Nanobody design against a conserved protein from Parvibaculaceae

The nanobody covered a mixed surface on this conserved Parvibaculaceae protein: helices carrying both nonpolar and charged side chains, a short glycine-phenylalanine loop, and an acidic C-terminal tail dotted with leucines.

Target sequence: MILPADLPYLRWVLLKLLASQGGGYWAADGSLARGLDAIGFGASMAQVRAGLFWLADVSAAEIKTAGENVSARLTQAGLDVVEGRQLVPGIKKPLHLDLEE

Starting nanobody (VHH): QVQLVESGGGSVQAGGSLRLSCAASGRTFSISGMAWFRQAPGKERENVAVIDDSGDWTYYAESVKGRFTISRDNAKNTVYLQMNSLKPEDTAVYYCAAIERGREGSTIGSAKKYWGQGTQVTVSS

Predicted complex (target, then binder):
């Protein structure tokens, strides 16, 4: 489970994972959770979903729901955040992310 | 607690292929991901690819997409990196890493990792 103070970093990592799939691709919340787990972030499914809704609220991601399933897609605004062209309060890049080149 | 043994490195001409292997042993139940990193002379270590414990989720650095493939054989506790269309800039020491599952209260970006000894890959023009 991610600490509340670290939620801005979770939001950024979620955008990074979405960007790695290409801008038009819909990623399932379960796939995003597997990616976070694989890099050791330990986020709960509830935290993943809350992060996605939060990102949609600021237009950094788009959300689609079907029953309990949540999928997300990166927007241009979200891509601008990941690539450093836009700053959004509440989204913060981690200093030491293992996915960076 | 987790031991990693890399193999498969060597020298190859540009355009060639190599396949790296990483055998994991020990207390692997807490490992949620396996990864390949590389370090070229004078550069910081960088991530190349990541695979989750099921094998269903993968990630690749942009510089290797379409050329490298990470895979795993869970019966053998072994992760592979198939490297095709090799370029001189791929020259580096390649490290296998096992990524420990995050626990409550863990700081983001500081996941505990276990490292192999590294295997040299050299790509000549």
């Amino acid at each position: 489970m991610i600490l509340p103070a670290d939620l801005p970093y979770l939001r950024w990592v979620l955008l990074k994972l979405l960007a790695s799939q290409g801008g038009g691709y819909w990623a399932a919340d379960g796939s995003l959770a597997r990616g976070l787990d694989a890099i050791g972030f330990g986020a709960s499914m509830a935290q993943v979903r809350a992060g996605l809704f939060w990102l949609a609220d600021v237009s950094a991601a788009e959300i689609k729901t079907a029953g309990e399933n949540v999928s997300a897609r990166l927007t241009q605004a979200g891509l601008d955040v990941v690539e450093g062209r836009q700053l959004v309060p509440g989204i913060k890049k981690p200093l030491h992310l293992d996915l960076e080149e | 607690q987790v031991q990693l043994v890399e193999s498969g490195g060597g020298s190859v001409q540009a355009g060639g292929s190599l396949r790296l292997s990483c055998a994991a042993s020990g207390r692997t139940f807490s490992i949620s991901g396996m990864a390949w990193f590389r370090q070229a002379p004078g550069k910081e270590r960088e991530n190349v690819a990541v695979i989750d414990d099921s094998g269903d989720w993968t990630y690749y650095a942009e510089s290797v997409k379409g050329r490298f493939t990470i895979s795993r054989d869970n019966a053998k506790n072994t992760v592979y990196l198939q490297m095709n269309s090799l370029k001189p800039e791929d020259t580096a020491v390649y490290y296998c890493a096992a990524i420990e599952r995050g626990r409550e209260g863990s700081t983001i970006g500081s996941a505990k990792k276990y490292w192999g000894q590294g295997t040299q890959v050299t790509v000549s023009s």

All structures and binding outcomes here were computed, and none was measured. A script chose the changes, and each step was made on and compared with the parent sequence, meaning the best design up to that point. Residues are numbered sequentially along each chain, not by an antibody scheme.

Step 1. G33Y put a large ring in CDR1, where glycine had only grazed target A38. Predicted affinity fell sharply, and the variant could not be placed reliably on the target. There was probably too little room for tyrosine so near the target helix.

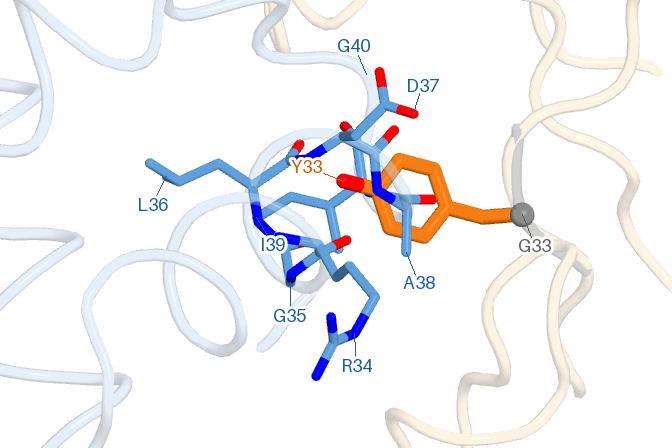
G33Y overlaid on the parent pose near target D37, A38 and I39, with the old side chain gray, the new one orange and target residues blue. Throughout, dashed lines are the polar contacts of just the one model drawn; a bond that most other predictions lack is treated as absent in the text.

Step 2. Y59D replaced a CDR2 tyrosine that lay against target S20 and L99 and hydrogen-bonded to the L99 backbone. The variant was a far poorer predicted binder, with no dependable binding mode. Losing the ring was a likely cause, perhaps compounded by placing a negative charge near the target's acidic tail.

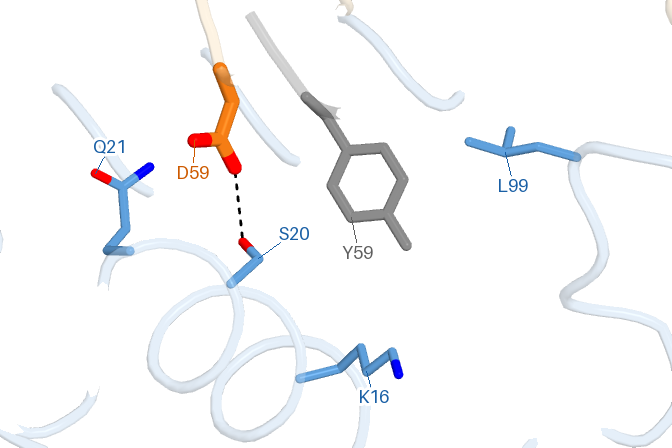
Y59D with target K16, S20, Q21 and L99.

Step 3. I51F+Y59A enlarged a CDR2 isoleucine that brushed target A38 and removed the ring that met target S20 and L99. Computed binding went down steeply, and no convincing complex emerged. The missing tyrosine may have been enough, but the two changes could not be separated.

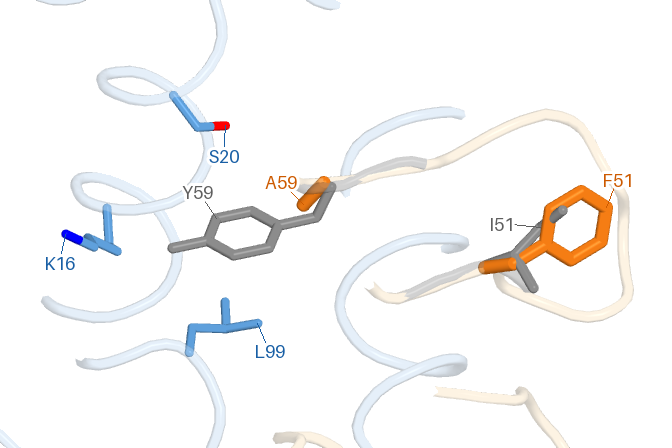
I51F+Y59A overlaid on the parent pose, with target K16, S20 and L99.

Step 4. S32G removed a CDR1 side chain that rested on target D37 and hydrogen-bonded to its backbone. Predicted affinity rose, and the change entered the parent sequence. Glycine made only light contact with target D37 and A38. Its small size or backbone freedom may have let the loop settle more comfortably, outweighing the lost hydrogen bond.

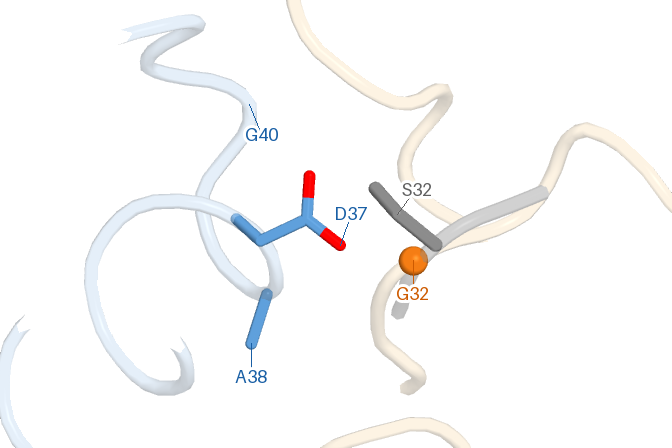
S32G beside target D37, A38 and G40.

Step 5. G32V put a branched side chain on that glycine, which skimmed target D37 and A38. This version was predicted to bind more weakly, so glycine stayed. Valine pressed against target D37 and binder V50 gained contact with target A38, but binder R101 no longer packed against D37. The added bulk seemed to disturb a neighbour's fit.

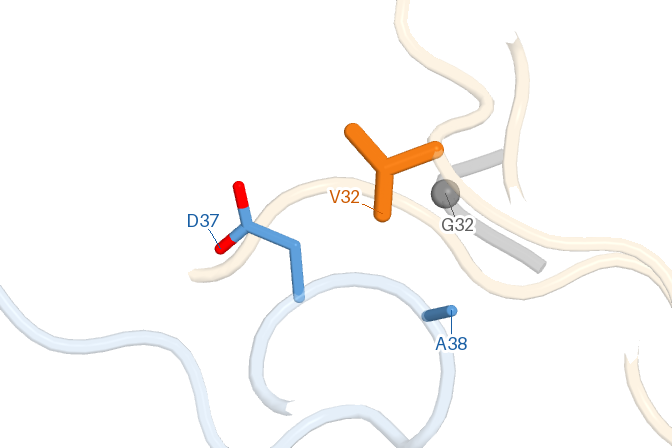
G32V next to target D37 and A38.

Step 6. I99N made a polar residue of the CDR3 isoleucine that sat against target I39. Computed binding dropped a long way. Asparagine hydrogen-bonded to the backbone of target A38 and touched G40, but binder R101 lost its packing and salt bridge with target D37, and binder A111 came off target G40. The new hydrogen bond apparently could not repay the loss of a nonpolar contact and the arrangement around it.

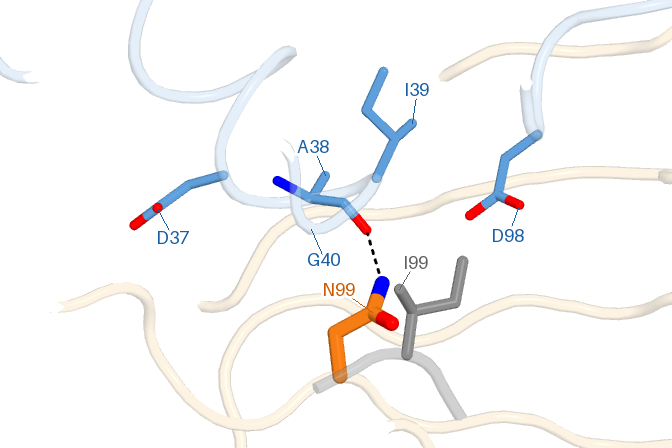
I99N among target D37, A38, I39 and G40.

Step 7. W57L shrank the CDR2 tryptophan that covered target L17, G35 and A38. The result was a much poorer predicted binder whose position on the target was uncertain. Leucine kept the nonpolar character, so the broad, flat ring probably mattered: glycine and alanine leave a shallow patch on a helix that an indole can lie across.

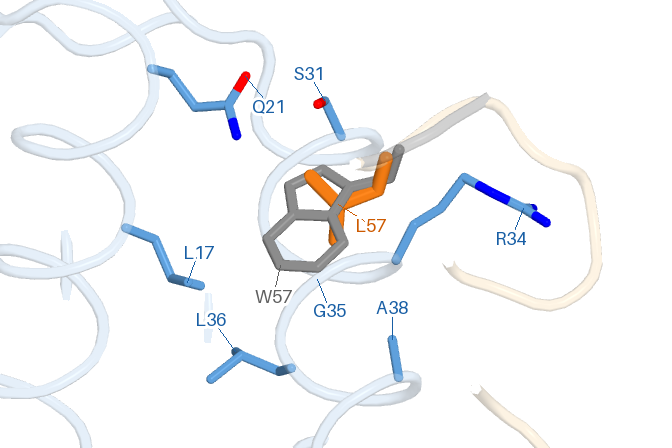
W57L overlaid on the parent pose, with target L17, R34, G35 and A38.

Step 8. G33P+D53R changed both the CDR1 glycine that grazed target A38 and a CDR2 aspartate close to the like-charged target D37. Predicted affinity fell heavily, leaving no trustworthy pose. Reversing the charge looked sensible on paper, but proline may have distorted or crowded CDR1. Neither change was tried alone, so the cause stayed open.

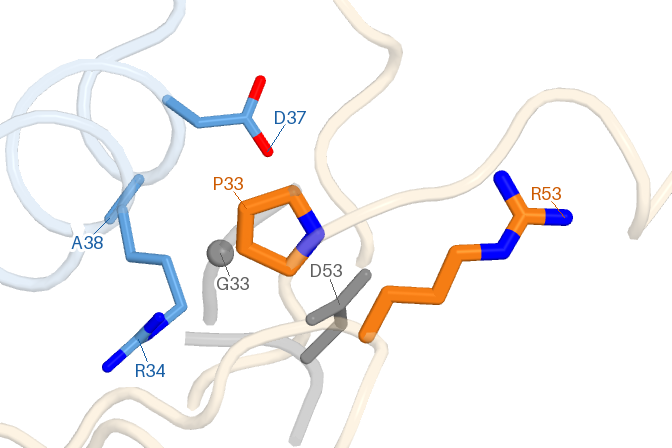
G33P+D53R near target R34, D37 and A38.

Step 9. V50I added one carbon to a CDR2 valine in faint contact with target A38, I39 and L99. The variant was predicted to bind more tightly and became the parent sequence. Isoleucine touched the same residues and target D98, all still lightly. Better filling of a small gap was plausible, though the contacts offered little explanation.

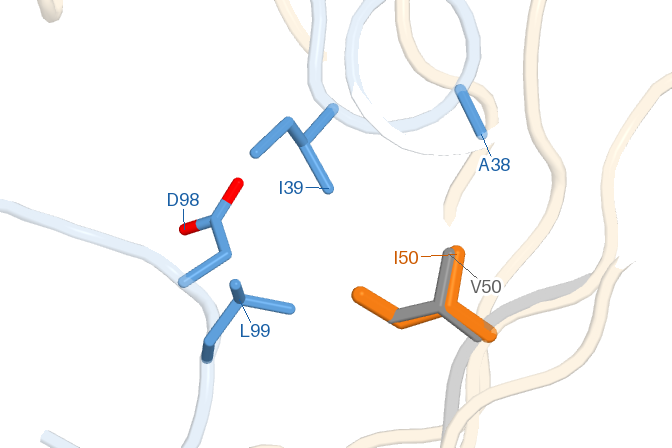
V50I with target A38, I39, D98 and L99.

Step 10. G105P stiffened CDR3 at a glycine whose backbone hydrogen-bonded to that of target M1. Computed binding was essentially unchanged, and the parent sequence was retained. Proline met target F41 and binder S110 reached target H96, while binder E104 left target M1 and binder I108 left target D6 and F41. Gains and losses appeared to cancel.

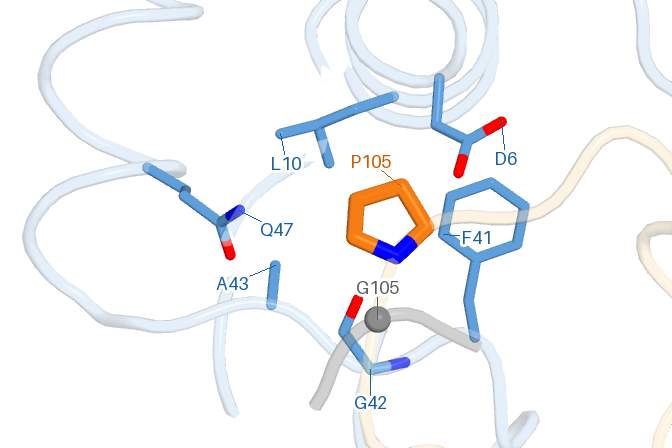
G105P near target D6 and F41, with the parent overlaid on the new pose.

Step 11. R103Y+I108G redistributed bulk in CDR3, where the arginine had scarcely reached target M1 and the isoleucine had nestled against target D6, Y9, F41 and P94. Computed binding went up, and both changes were carried forward. Tyrosine lay against target G40 and F41, with a backbone-to-backbone hydrogen bond to G40, while the glycine just brushed target L95 and H96. Binder S106 gained a backbone hydrogen bond to target D6 and binder S110 met target H96, as the loop released target M1 and binder A111 left target G40. The loop seemed to have found a better seat, though neither change could be credited alone.

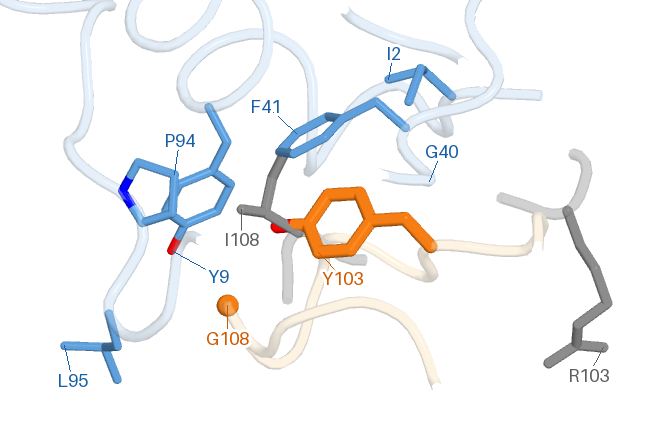
R103Y+I108G near target Y9, G40, F41 and P94, with the parent overlaid on the new pose.

Step 12. Y59S kept a hydroxyl but removed the ring that rested on target S20 and L99. Predicted affinity fell. Serine made only glancing contact with target S20, Q21 and L99. Together with steps 2 and 3, this suggested that tyrosine's reach and area were needed to bridge the target's helix and tail.

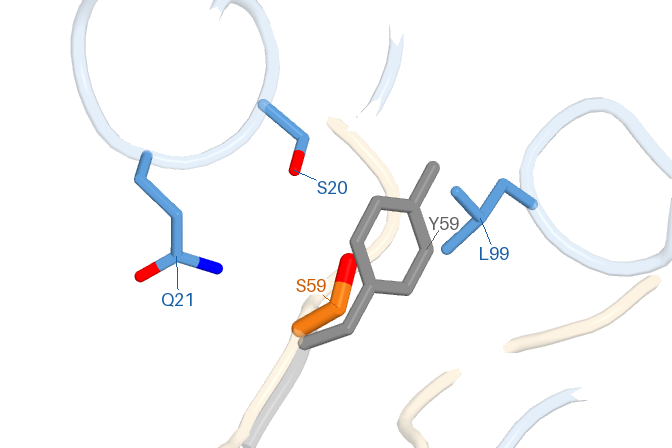
Y59S facing target S20, Q21 and L99.

Step 13. W57Q put a flexible amide in place of the indole spanning target L17, R34, G35 and A38. The variant was predicted to bind far more weakly and had no well-defined placement. With polar and aliphatic replacements both costly, tryptophan's size and shape were the likeliest requirement.

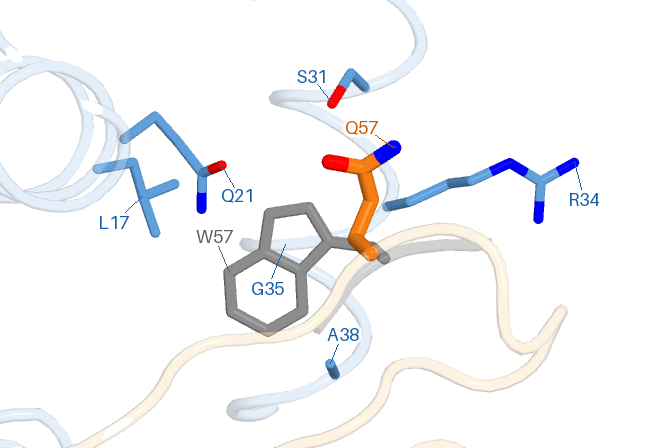
W57Q overlaid on the parent pose, with target L17, R34, G35 and A38.

Step 14. G32M introduced a long side chain where glycine lightly touched target D37 and A38. Computed binding went down sharply. Methionine found no stable partner on the target. Binder R101 and Y103 lost their packing against target D37 and G40, respectively, and binder S106 lost its hydrogen bond to target D6. As with valine, bulk here appeared to unsettle CDR3.

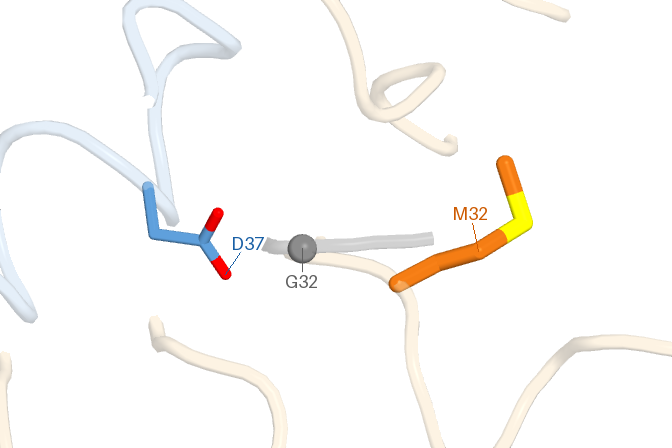
G32M beside target D37.

Step 15. A111R placed a long, charged residue at a CDR3 alanine in marginal contact with target I39. This made a poorer predicted binder. Arginine reached target G40, but binder Y103 lost both its packing and its backbone hydrogen bond there, and the bond from binder S106 to target D6 disappeared. Arginine probably competed with the tyrosine for space.

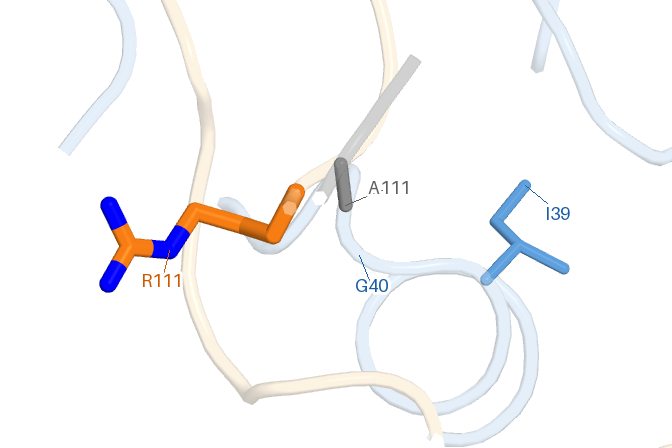
A111R with target I39 and G40.

Step 16. A111F tried an uncharged ring at the same alanine on the edge of target I39. Predicted affinity fell here too. Phenylalanine covered target G40 and F41, at the cost of the same binder Y103 and S106 contacts. Matching losses from such different side chains pointed to size more than charge.

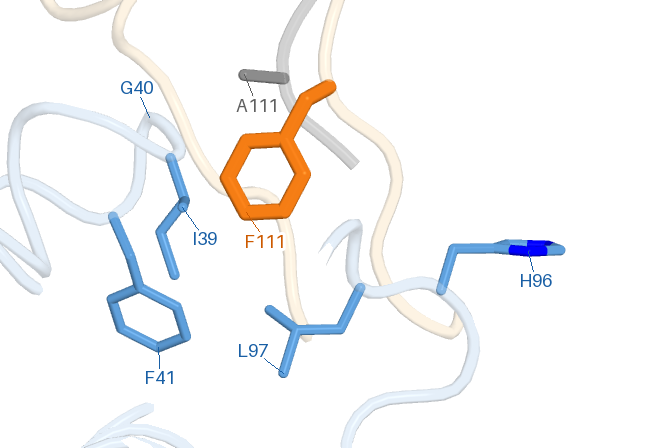
A111F with target I39, G40, F41 and H96.

Step 17. G105P was tried again, now in the loop carrying R103Y+I108G, where the glycine only skirted target D6 and Y9. The variant was a better predicted binder and became the parent sequence. Proline tucked against target D6, Y9, F41 and P94, the patch once occupied by binder I108. Binder Y103 gained contact with target L97, binder S106 met target A5, and the backbones of binder G33 and target A38 formed a hydrogen bond. The likely difference from step 10 was that proline now had a vacant site to fill.

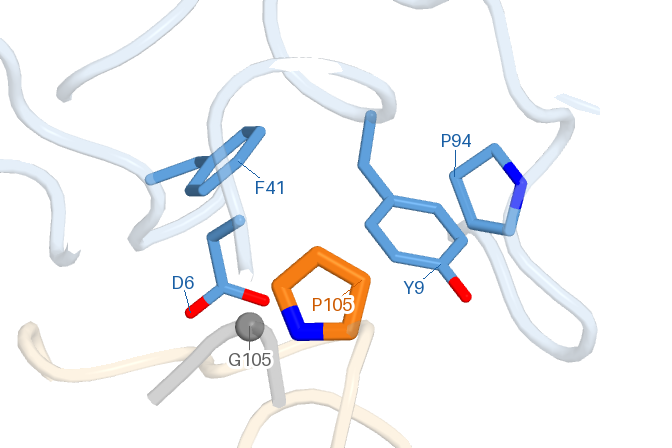
G105P with target D6, Y9, F41 and P94.

Step 18. G109A added a methyl group to a CDR3 glycine that grazed target H96. Predicted affinity held about level, and the change was not kept. Alanine made the same slight contact, suggesting that the methyl had room but little to do.

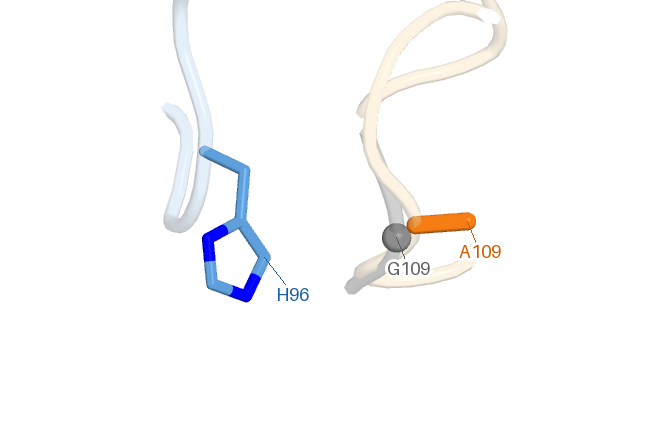
G109A next to target H96.

Step 19. S54M replaced a CDR2 serine that hydrogen-bonded to target R34. Computed binding hardly moved, so serine stayed. Methionine lay along the arginine instead, and the backbone bond between binder G33 and target A38 was lost. Nonpolar packing may have roughly offset the missing hydrogen bonds.

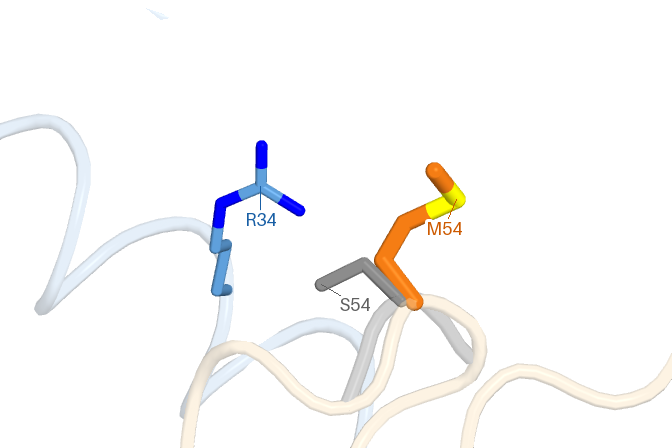
S54M next to target R34.

The best design overall came from step 17 and carried S32G+V50I+R103Y+G105P+I108G. It was a far better predicted binder than the starting nanobody, with a confidently modelled interface.

Final sequence: QVQLVESGGGSVQAGGSLRLSCAASGRTFSIGGMAWFRQAPGKERENVAIIDDSGDWTYYAESVKGRFTISRDNAKNTVYLQMNSLKPEDTAVYYCAAIERGYEPSTGGSAKKYWGQGTQVTVSS

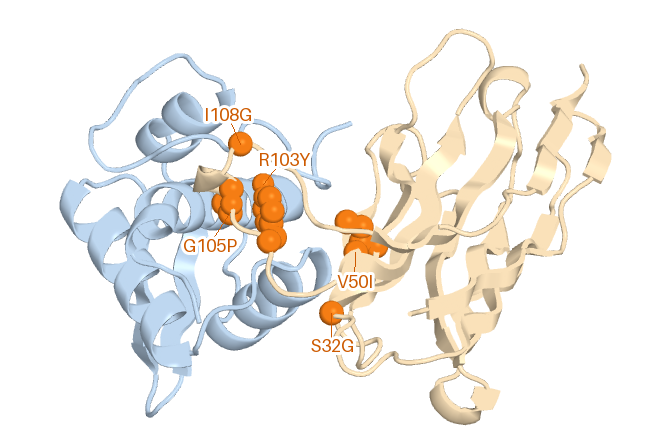
The whole final complex, with the target pale blue, the binder pale orange and side chains that differ from the start as orange spheres.

Against this target, the predictions favored large aromatics in CDR2: W57 across target L17, R34, G35 and A38, and Y59 between target S20 and L99. They also favored isoleucine at binder positions 50 and 99, near target I39. In CDR3, the preferred combination was Y103 on target G40 and F41, with P105 in the patch around target Y9 and P94 and glycine at binder position 108. Salt bridges surrounded these contacts, from binder D52 and D56 to target R34, binder R101 to target D37, and binder K113 to target D98, although no step changed those residues.

The predictions also favored keeping binder positions 32, 33 and 111 small. The changes to avoid were adding bulk there, stripping the ring from binder position 57 or 59, and making position 99 polar. A new contact tended to lower predicted affinity when it pulled the binder's CDR3 off target D37 or broke its backbone bond to target G40.